# Design review: a minibinder for a Polyangiales DUF1579 domain-containing protein

The binder covers a stretch of β-strands and neighbouring loops on the target, a DUF1579 domain-containing protein from Polyangiales. This surface mixes aromatic and aliphatic side chains with small polar and charged ones.

Target sequence: MRRLTGAWSARIKHYERPNQPPRESSGEFLARMDIGGLFLCREVNFGMAGFQGRGITGYDASRGTYVGTWVDSTSPLIYRTEGHFDARGVYCEHSEVPSANGASNRLRLTTEVIAPNQMLLRIYEPDEVGNETLVIQIEHTRRRFID

Starting binder, with 75 residues and three helices: RRDEAEFAVYIALRKARAFESGRMRPFGFNLSPDGVRELEEAALEMEEAYRSGASEDELSRLFKKYQRVLAKFVQ

The predicted pose of the binder on its target:
């Protein structure tokens, strides 16, 4: 988890439709080991638009996985996450989000540190027929280290 | 910044559409069909304002309007 810490600037791509170029935006994210150094705490504040987001992730030794939550100001959803680092050091996590029809809508996320100051996040969602599609890609550039 | 506002607008509209289509449901809350439609309308108003070059202050006001609609679902 410490590899993910920092103050990050971000270039964000939003994939809305197949065969169309993504829309682009930017943002800033903060991540630190906090609360006695036991949890990765992530936050965003886009003050002009009033967007706020908060995430907390810790290690659950009984499960052998990282478990966490994410909330933001666009909905009352509480995302529950579970993840692990794969053999290449990529952080792989998922969240099961309930739907109105009883089916589970699964989000899958991968976070990869691709260089000392570069981190790549990808977010996948099922489409209407259940195939995973890339919906958001965030290229992070570290502006500074955070203890 | 205005491009940070685009991220907020995009996420809000995506969630409102997911709620309207039934692909997602807020944890612990049931949304009425009228309430979900009202939320999507507020998100679309933000998107249209963003595309039309609305100021940062106008986008902030519209995002607060969107959040007031959301607040109905937690009361």
């Amino acid at each position: 988890m410490r590899r993910l810490t920092g103050a990050w600037s971000a270039r964000i791509k939003h994939y809305e439709r197949p065969n169309q170029p993504p829309r682009e935006s930017s943002g800033e994210f903060l991540a630190r080991m906090d609360i006695g150094g036991l949890f990765l705490c992530r936050e965003v504040n886009f003050g002009m638009a009033g967007f706020q987001g908060r995430g907390i992730t810790g290690y659950d030794a009984s499960r052998g996985t990282y478990v966490g939550t994410w909330v933001d100001s666009t909905s009352p959803l509480i995302y529950r996450t579970e993840g692990h680092f794969d053999a290449r050091g990529v952080y792989c996590e998922h969240s099961e989000v309930p739907s109105a029809n009883g089916a589970s809508n699964r989000l899958r996320l991968t976070t990869e540190v691709i260089a000392p100051n570069q981190m790549l996040l990808r977010i996948y969602e099922p489409d209407e027929v259940g195939n995973e599609t890339l919906v958001i890609q965030i290229e992070h550039t570290r502006r500074r280290f955070i203890d | 910044r205005r491009d940070e506002a685009e991220f907020a607008v995009y996420i809000a509209l995506r969630k409102a559409r997911a709620f309207e289509s039934g692909r997602m449901r807020p944890f612990g809350f049931n949304l009425s069909p009228d309430g979900v439609r009202e939320l999507e309308e507020a998100a679309l108003e933000m998107e249209e304002a963003y595309r039309s070059g609305a100021s940062e202050d106008e986008l902030s006001r519209l995002f607060k309007k969107y959040q007031r609609v959301l607040a109905k679902f937690v009361q």

All structures and binding effects here are computed, and none is measured. Each variant is made from, and compared with, the best design so far, called the reference. Residues belong to the binder unless marked as the target's.

## R23K and R25P

R23K with R25P vs. the reference: weaker predicted binding. In the starting design, the backbone of loop residue Arg25 hydrogen-bonds to that of target Pro98. Proline restricts the backbone and has no amide hydrogen, so it may disturb this pairing, but the variant cannot be placed reliably enough to tell.

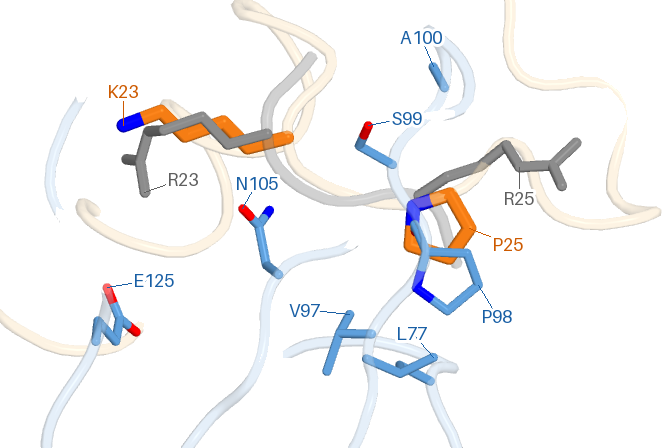
R23K and R25P near target Pro98 and Ser99, with old side chains gray, new ones orange and target residues blue. The close-ups each come from a single predicted structure, whose polar contacts are dashed; the discussion ignores those that don't recur across predictions.

## F7K and L70M

Against the reference, the F7K/L70M variant loses heavily on predicted affinity. Phe7, on helix 1, sits against target Ile12, His14, Phe46 and Phe51; Leu70, on helix 3, meets target Thr74 and Ser75. The variant has no dependable pose, but a charge in the largely hydrophobic site of Phe7 seems the likelier problem.

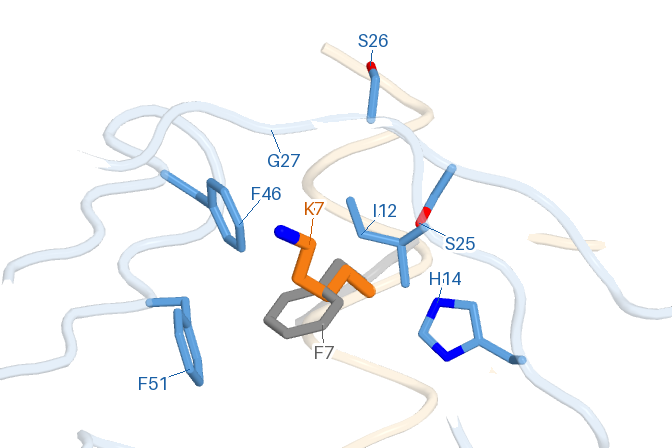
F7K among target Ile12, His14, Phe46 and Phe51.

## E47Q and V74Y

The prediction is that E47Q with V74Y leaves binding about unchanged. On helix 2, Gln47 gives up glutamate's salt bridge to target Arg23, suggesting that it is dispensable here. On helix 3, Tyr74 rests on target Pro76 as valine does.

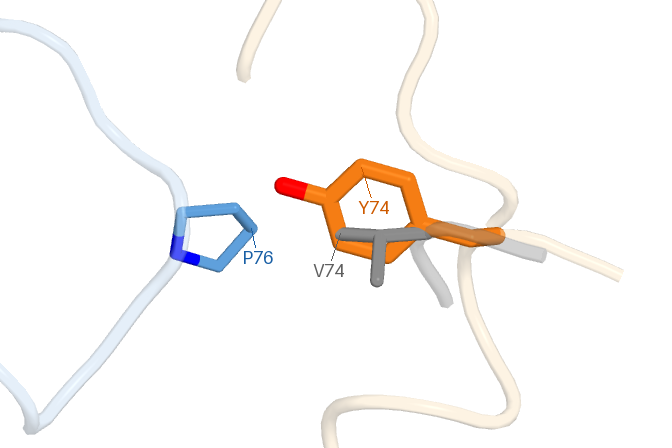
V74Y beside target Pro76.

## A5L and L70V

A5L with L70V is expected to leave affinity roughly intact. Leu5 loses alanine's contact with target Met48, while the shorter Val70 keeps target Ser75 but releases Thr74. Both positions appear to tolerate some aliphatic variation.

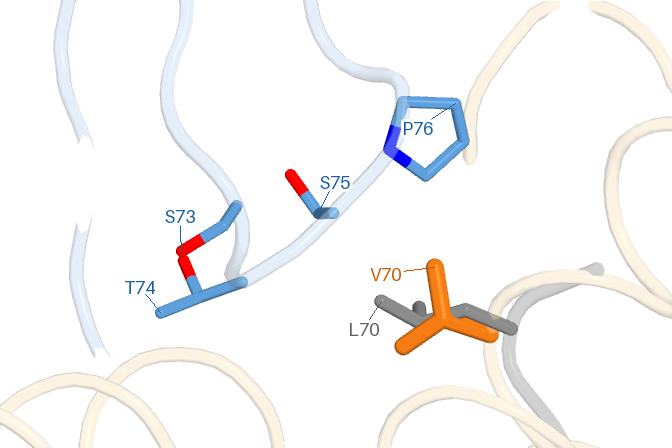
L70V near target Thr74 and Ser75.

## E6Q and K15R

One would expect the E6Q/K15R variant to bind about as tightly as the reference. Helix 1 loses the salt bridges from Glu6 to target Arg23 and from Lys15 to target Asp72. Arg15 instead touches target Ser75 and hydrogen-bonds to target Tyr79, which may compensate.

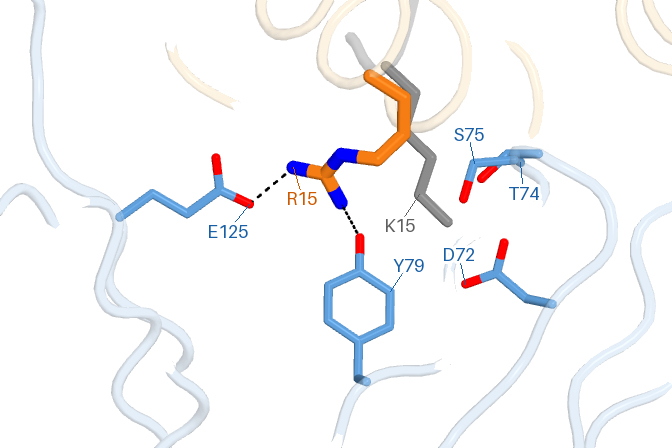
K15R near target Asp72, Ser75 and Tyr79.

## A18K and G53R

A18K with G53R vs. the reference: stronger predicted binding. Neither original residue holds a steady contact. Lys18 reaches from helix 1 to hydrogen-bond with target Asn105 and form a salt bridge with target Glu125. Loop residue Arg53 lies against target Arg23 despite their like charges. Lysine offers the clearer explanation, though its effect is not isolated. Both substitutions carry forward.

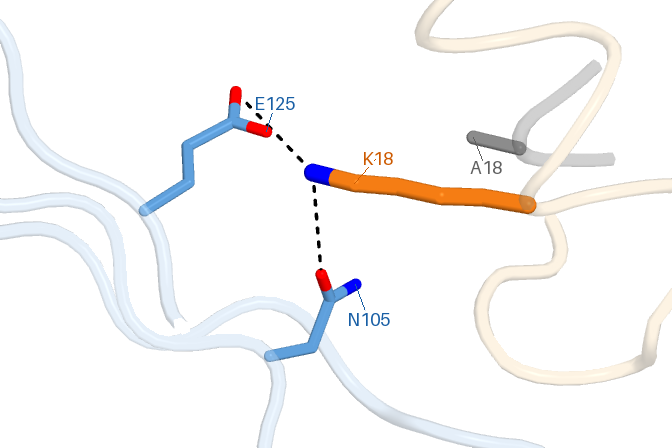
A18K beside target Asn105 and Glu125.

## R1D and L70K

Against the new reference, the R1D/L70K variant loses on predicted affinity. Position 1 has little contact either way. Lys70 leaves target Thr74 for Pro76, and a charged side chain plausibly suits this loop surface less well than leucine.

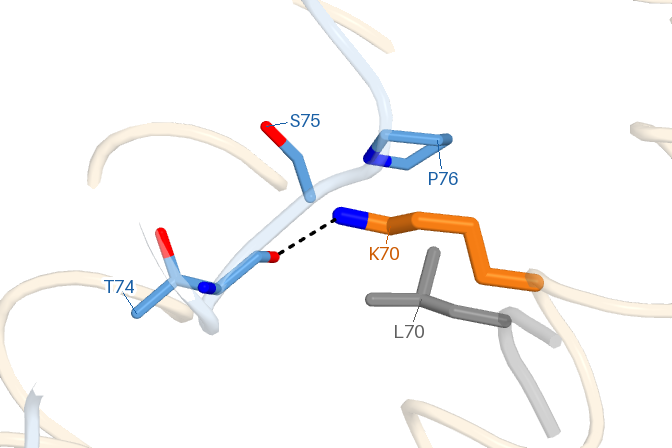
L70K near target Thr74 and Pro76.

## M24L and S60A

M24L with S60A is predicted to leave binding essentially unchanged. Leu24 preserves the loop's hydrophobic contact with target Leu77 and Val97. Without a hydroxyl, Ala60 on helix 3 drops the hydrogen bond to the backbone of target Met48, apparently at little cost.

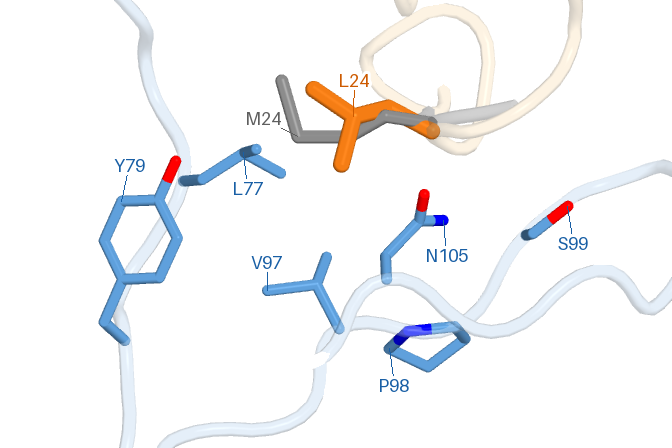
M24L beside target Leu77 and Val97.

## F27P and V74L

F27P with V74L is expected to raise affinity greatly. Phe27 has no lasting contact, whereas Pro27 settles against target Pro98 and may also stiffen the binder's loop. Leu74 only grazes target Pro76, where valine sits closely. This points to proline, although the pair is not separated. Both substitutions join the reference.

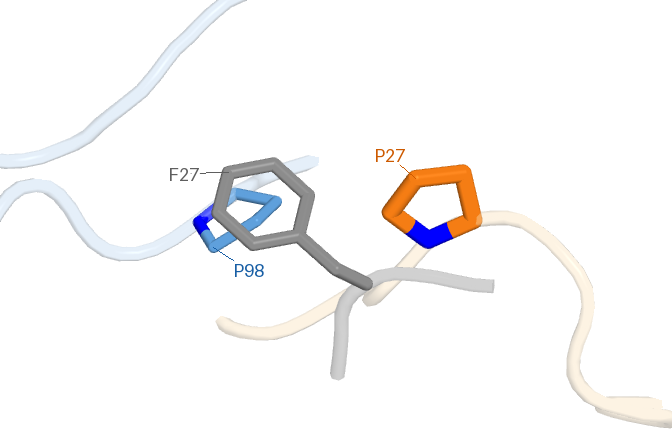
F27P beside target Pro98, with the old binder overlaid on the new pose.

## E4Y and E56L

One would expect the E4Y/E56L variant to bind far more weakly than the reference. In the N-terminal loop, Tyr4 keeps glutamate's contact with target Phe46 and adds target Ser26 and Gly27. On helix 3, however, Leu56 loses target Met48, and elsewhere Phe7 parts from target Phe51. These losses may outweigh the gain.

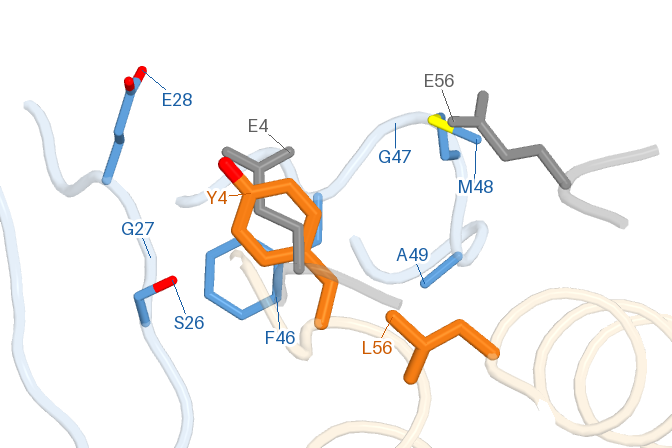
E4Y and E56L near target Ser26, Phe46 and Met48.

## P27T and L70F

P27T with L70F vs. the reference: much weaker predicted binding. Thr27 loses target Pro98, the bulkier Phe70 trades target Thr74 for Pro76, and the binder shifts. A looser loop, crowding at helix 3, or both could be responsible.

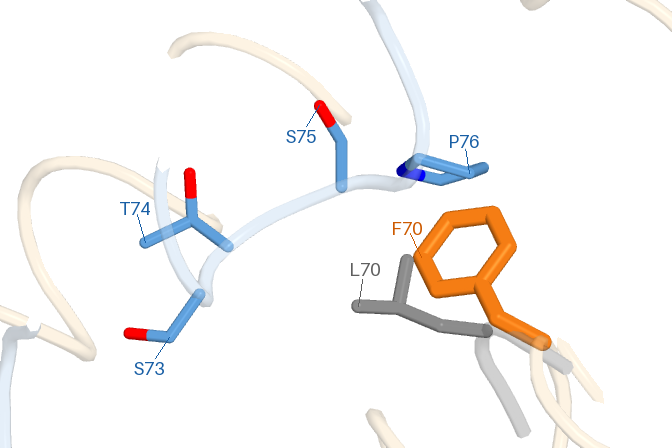
L70F near target Thr74, Ser75 and Pro76.

## E6R and M24A

Against the reference, the E6R/M24A variant loses on computed affinity. Arg6 adds a hydrogen bond to the backbone of target Glu24. Ala24 lacks methionine's reach to target Tyr79 and Val97, and Pro27 leaves target Pro98, suggesting that the loop needs a larger hydrophobic anchor.

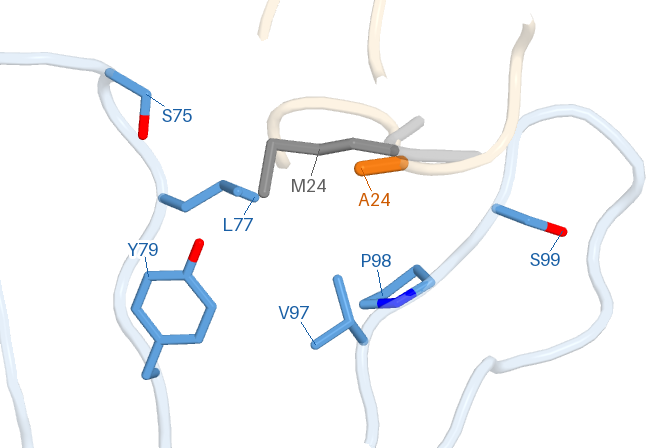
M24A near target Tyr79 and Val97.

## R2D and R23G

The prediction is that R2D with R23G weakens binding. Asp2 loses arginine's contact with target Met48. Gly23 retains the backbone hydrogen bond to target Asn105 but has no side chain to bond with the backbone of target Pro126 and Asp127. Either loss could matter.

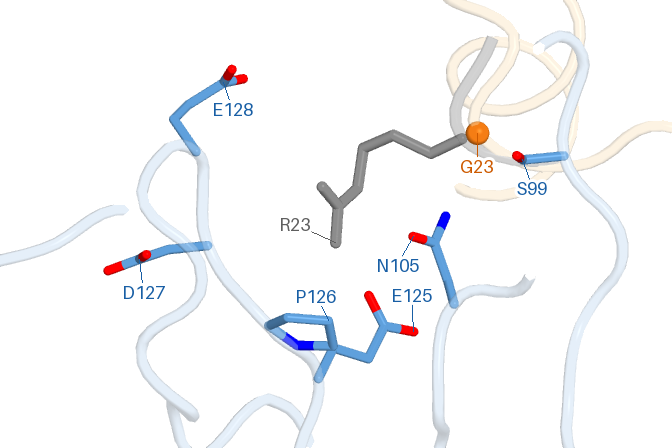
R23G near target Asn105, Pro126 and Asp127.

## F7L and F19M

F7L with F19M is expected to leave affinity about intact. Leu7 keeps target Ile12 and Phe46 while losing target His14 and Phe51, and Met19 only brushes target Ser75, where Phe19 rests. Hydrophobicity may matter more than aromaticity at position 7.

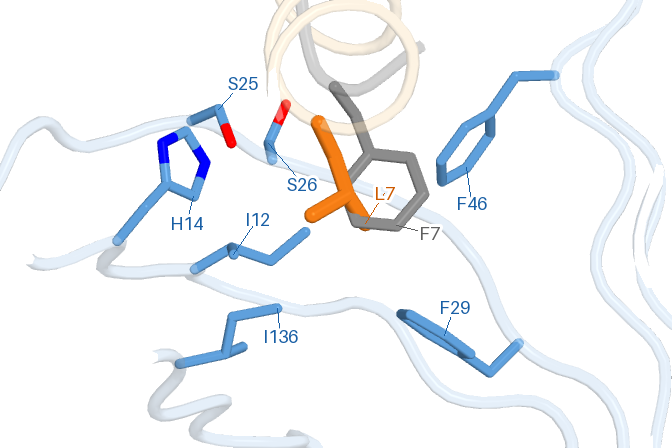
F7L near target Ile12, His14 and Phe46.

## R23Y and S60N

One would expect the R23Y/S60N variant to bind much more weakly than the reference. Tyr23 loses arginine's hydrogen bonds to target Asn105, Pro126 and Asp127, and the pose moves. Position 60 has only glancing contact before and after, so suspicion falls mainly on tyrosine.

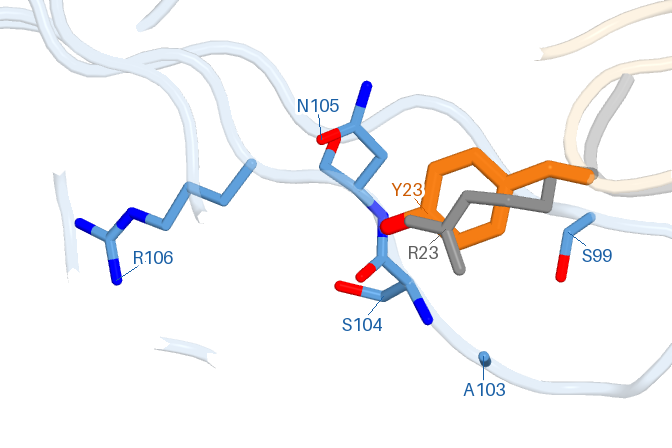
R23Y near target Ser99 and Asn105, with the old binder overlaid on the new pose.

## F19D and R23Q

F19D with R23Q vs. the reference: far weaker modelled binding. Asp19 loses phenylalanine's contact with target Ser75, Gln23 keeps none of arginine's hydrogen bonds, and the binder changes position. The new charge and the released loop may both contribute.

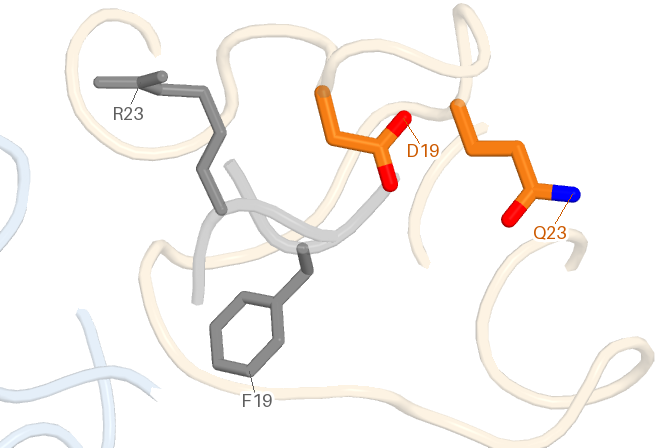
F19D and R23Q, with the old binder overlaid on the new pose and no target residue close enough to draw.

## F7Y and R23Y

Against the reference, the F7Y/R23Y variant loses on predicted affinity. Tyr7 keeps phenylalanine's contacts, though its hydroxyl may be costly to bury. Here Tyr23 retains the backbone bond to target Asn105 and leans on target Pro126, but this packing may not replace arginine's side-chain hydrogen bonds.

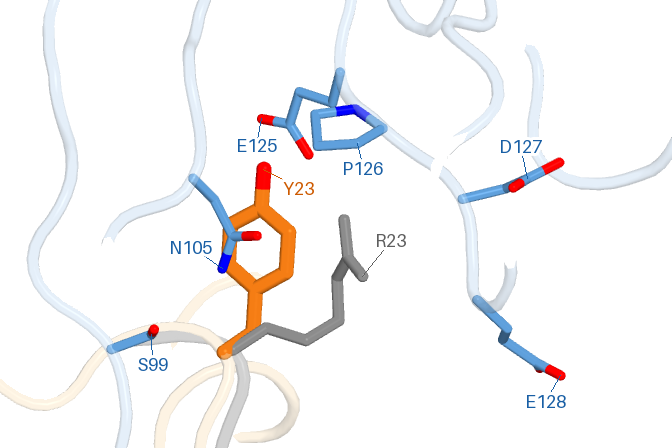
R23Y near target Asn105, Pro126 and Asp127.

## A5G and E47M

A5G with E47M is predicted to weaken binding. Gly5 loses most of alanine's contact with target Met48, and Met47 cannot form the salt bridge to target Arg23. Since the E47Q variant tolerates losing that bridge, glycine, which tends to destabilize helices, is the likelier cause.

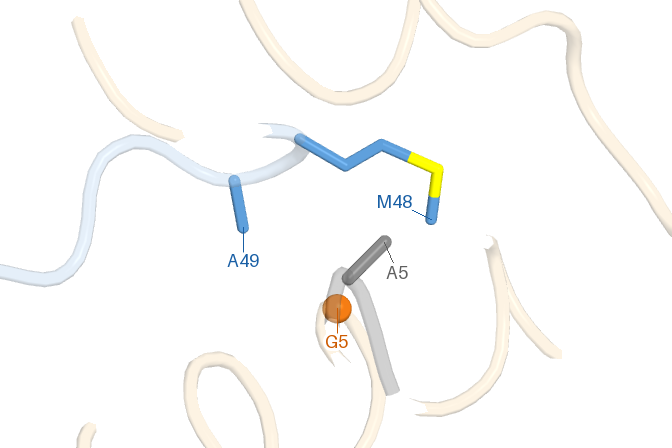
A5G near target Met48 and Ala49.

## E4Y and K15I

E4Y with K15I is expected to raise affinity. Where Glu4 touches only target Phe46, Tyr4 also covers target Ser26, Gly27 and Glu28, hydrogen-bonding to the last. Ile15 stays against target Thr74 but gives up lysine's polar bonds, including the bridge to target Asp72. The contrast with E4Y/E56L suggests that E56L harms, K15I helps, or both; tyrosine's own contribution is not isolated. Both substitutions carry forward.

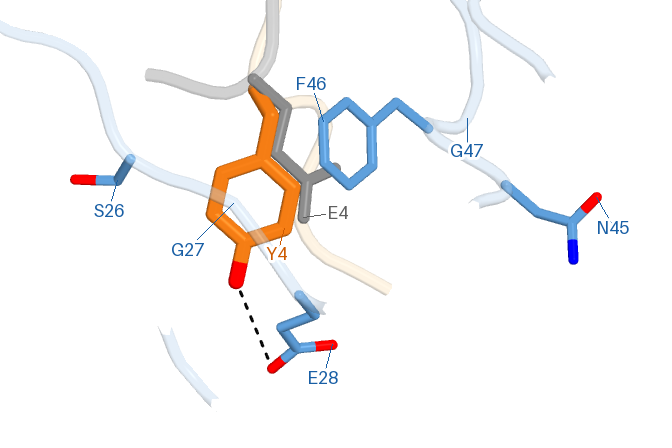
E4Y near target Ser26, Gly27, Glu28 and Phe46.

## Final design: E4Y, K15I, A18K, F27P, G53R and V74L

This last variant is the best overall, with far stronger predicted binding than the start.

Final sequence: RRDYAEFAVYIALRIARKFESGRMRPPGFNLSPDGVRELEEAALEMEEAYRSRASEDELSRLFKKYQRVLAKFLQ

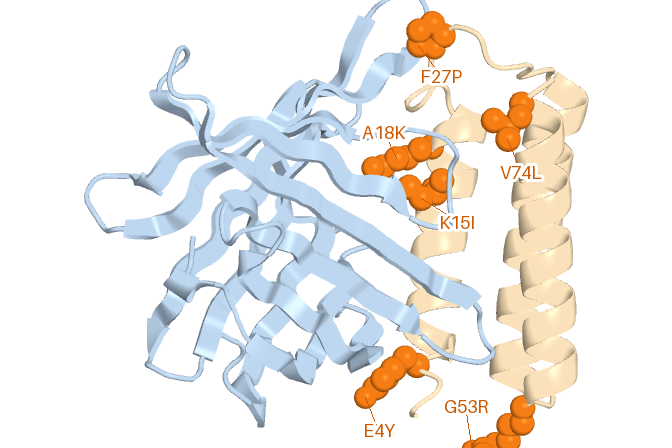
The final complex, with the target pale blue, the binder pale orange and substituted side chains as orange spheres.

## What this target wants from a binder

Every variant pairs two substitutions, so preferences at single positions are inferences. Along the strands, the predictions favor a hydrophobic residue at position 7, phenylalanine or leucine, against target Ile12 and Phe46, with Tyr10 and Ile11 covering target His14. They also favor Tyr4 combined with Ile15, and Lys18 facing target Glu125.

In the loop after helix 1, they favor Arg23 for hydrogen bonds to the target's backbone, methionine or leucine at 24 against target Val97, and Pro27 against target Pro98, whose backbone also pairs with that of Arg25. On helix 3, Phe63, Tyr66 and an aliphatic residue at 70 cover the loop around target Thr74, while Glu56 meets target Met48.

The salt bridges from positions 6, 15 and 47 appear negotiable. The predictions argue against replacing Arg23 or Pro27, and against lysine at 7, lysine or phenylalanine at 70, aspartate at 19, glycine at 5, alanine at 24, proline at 25 and leucine at 56.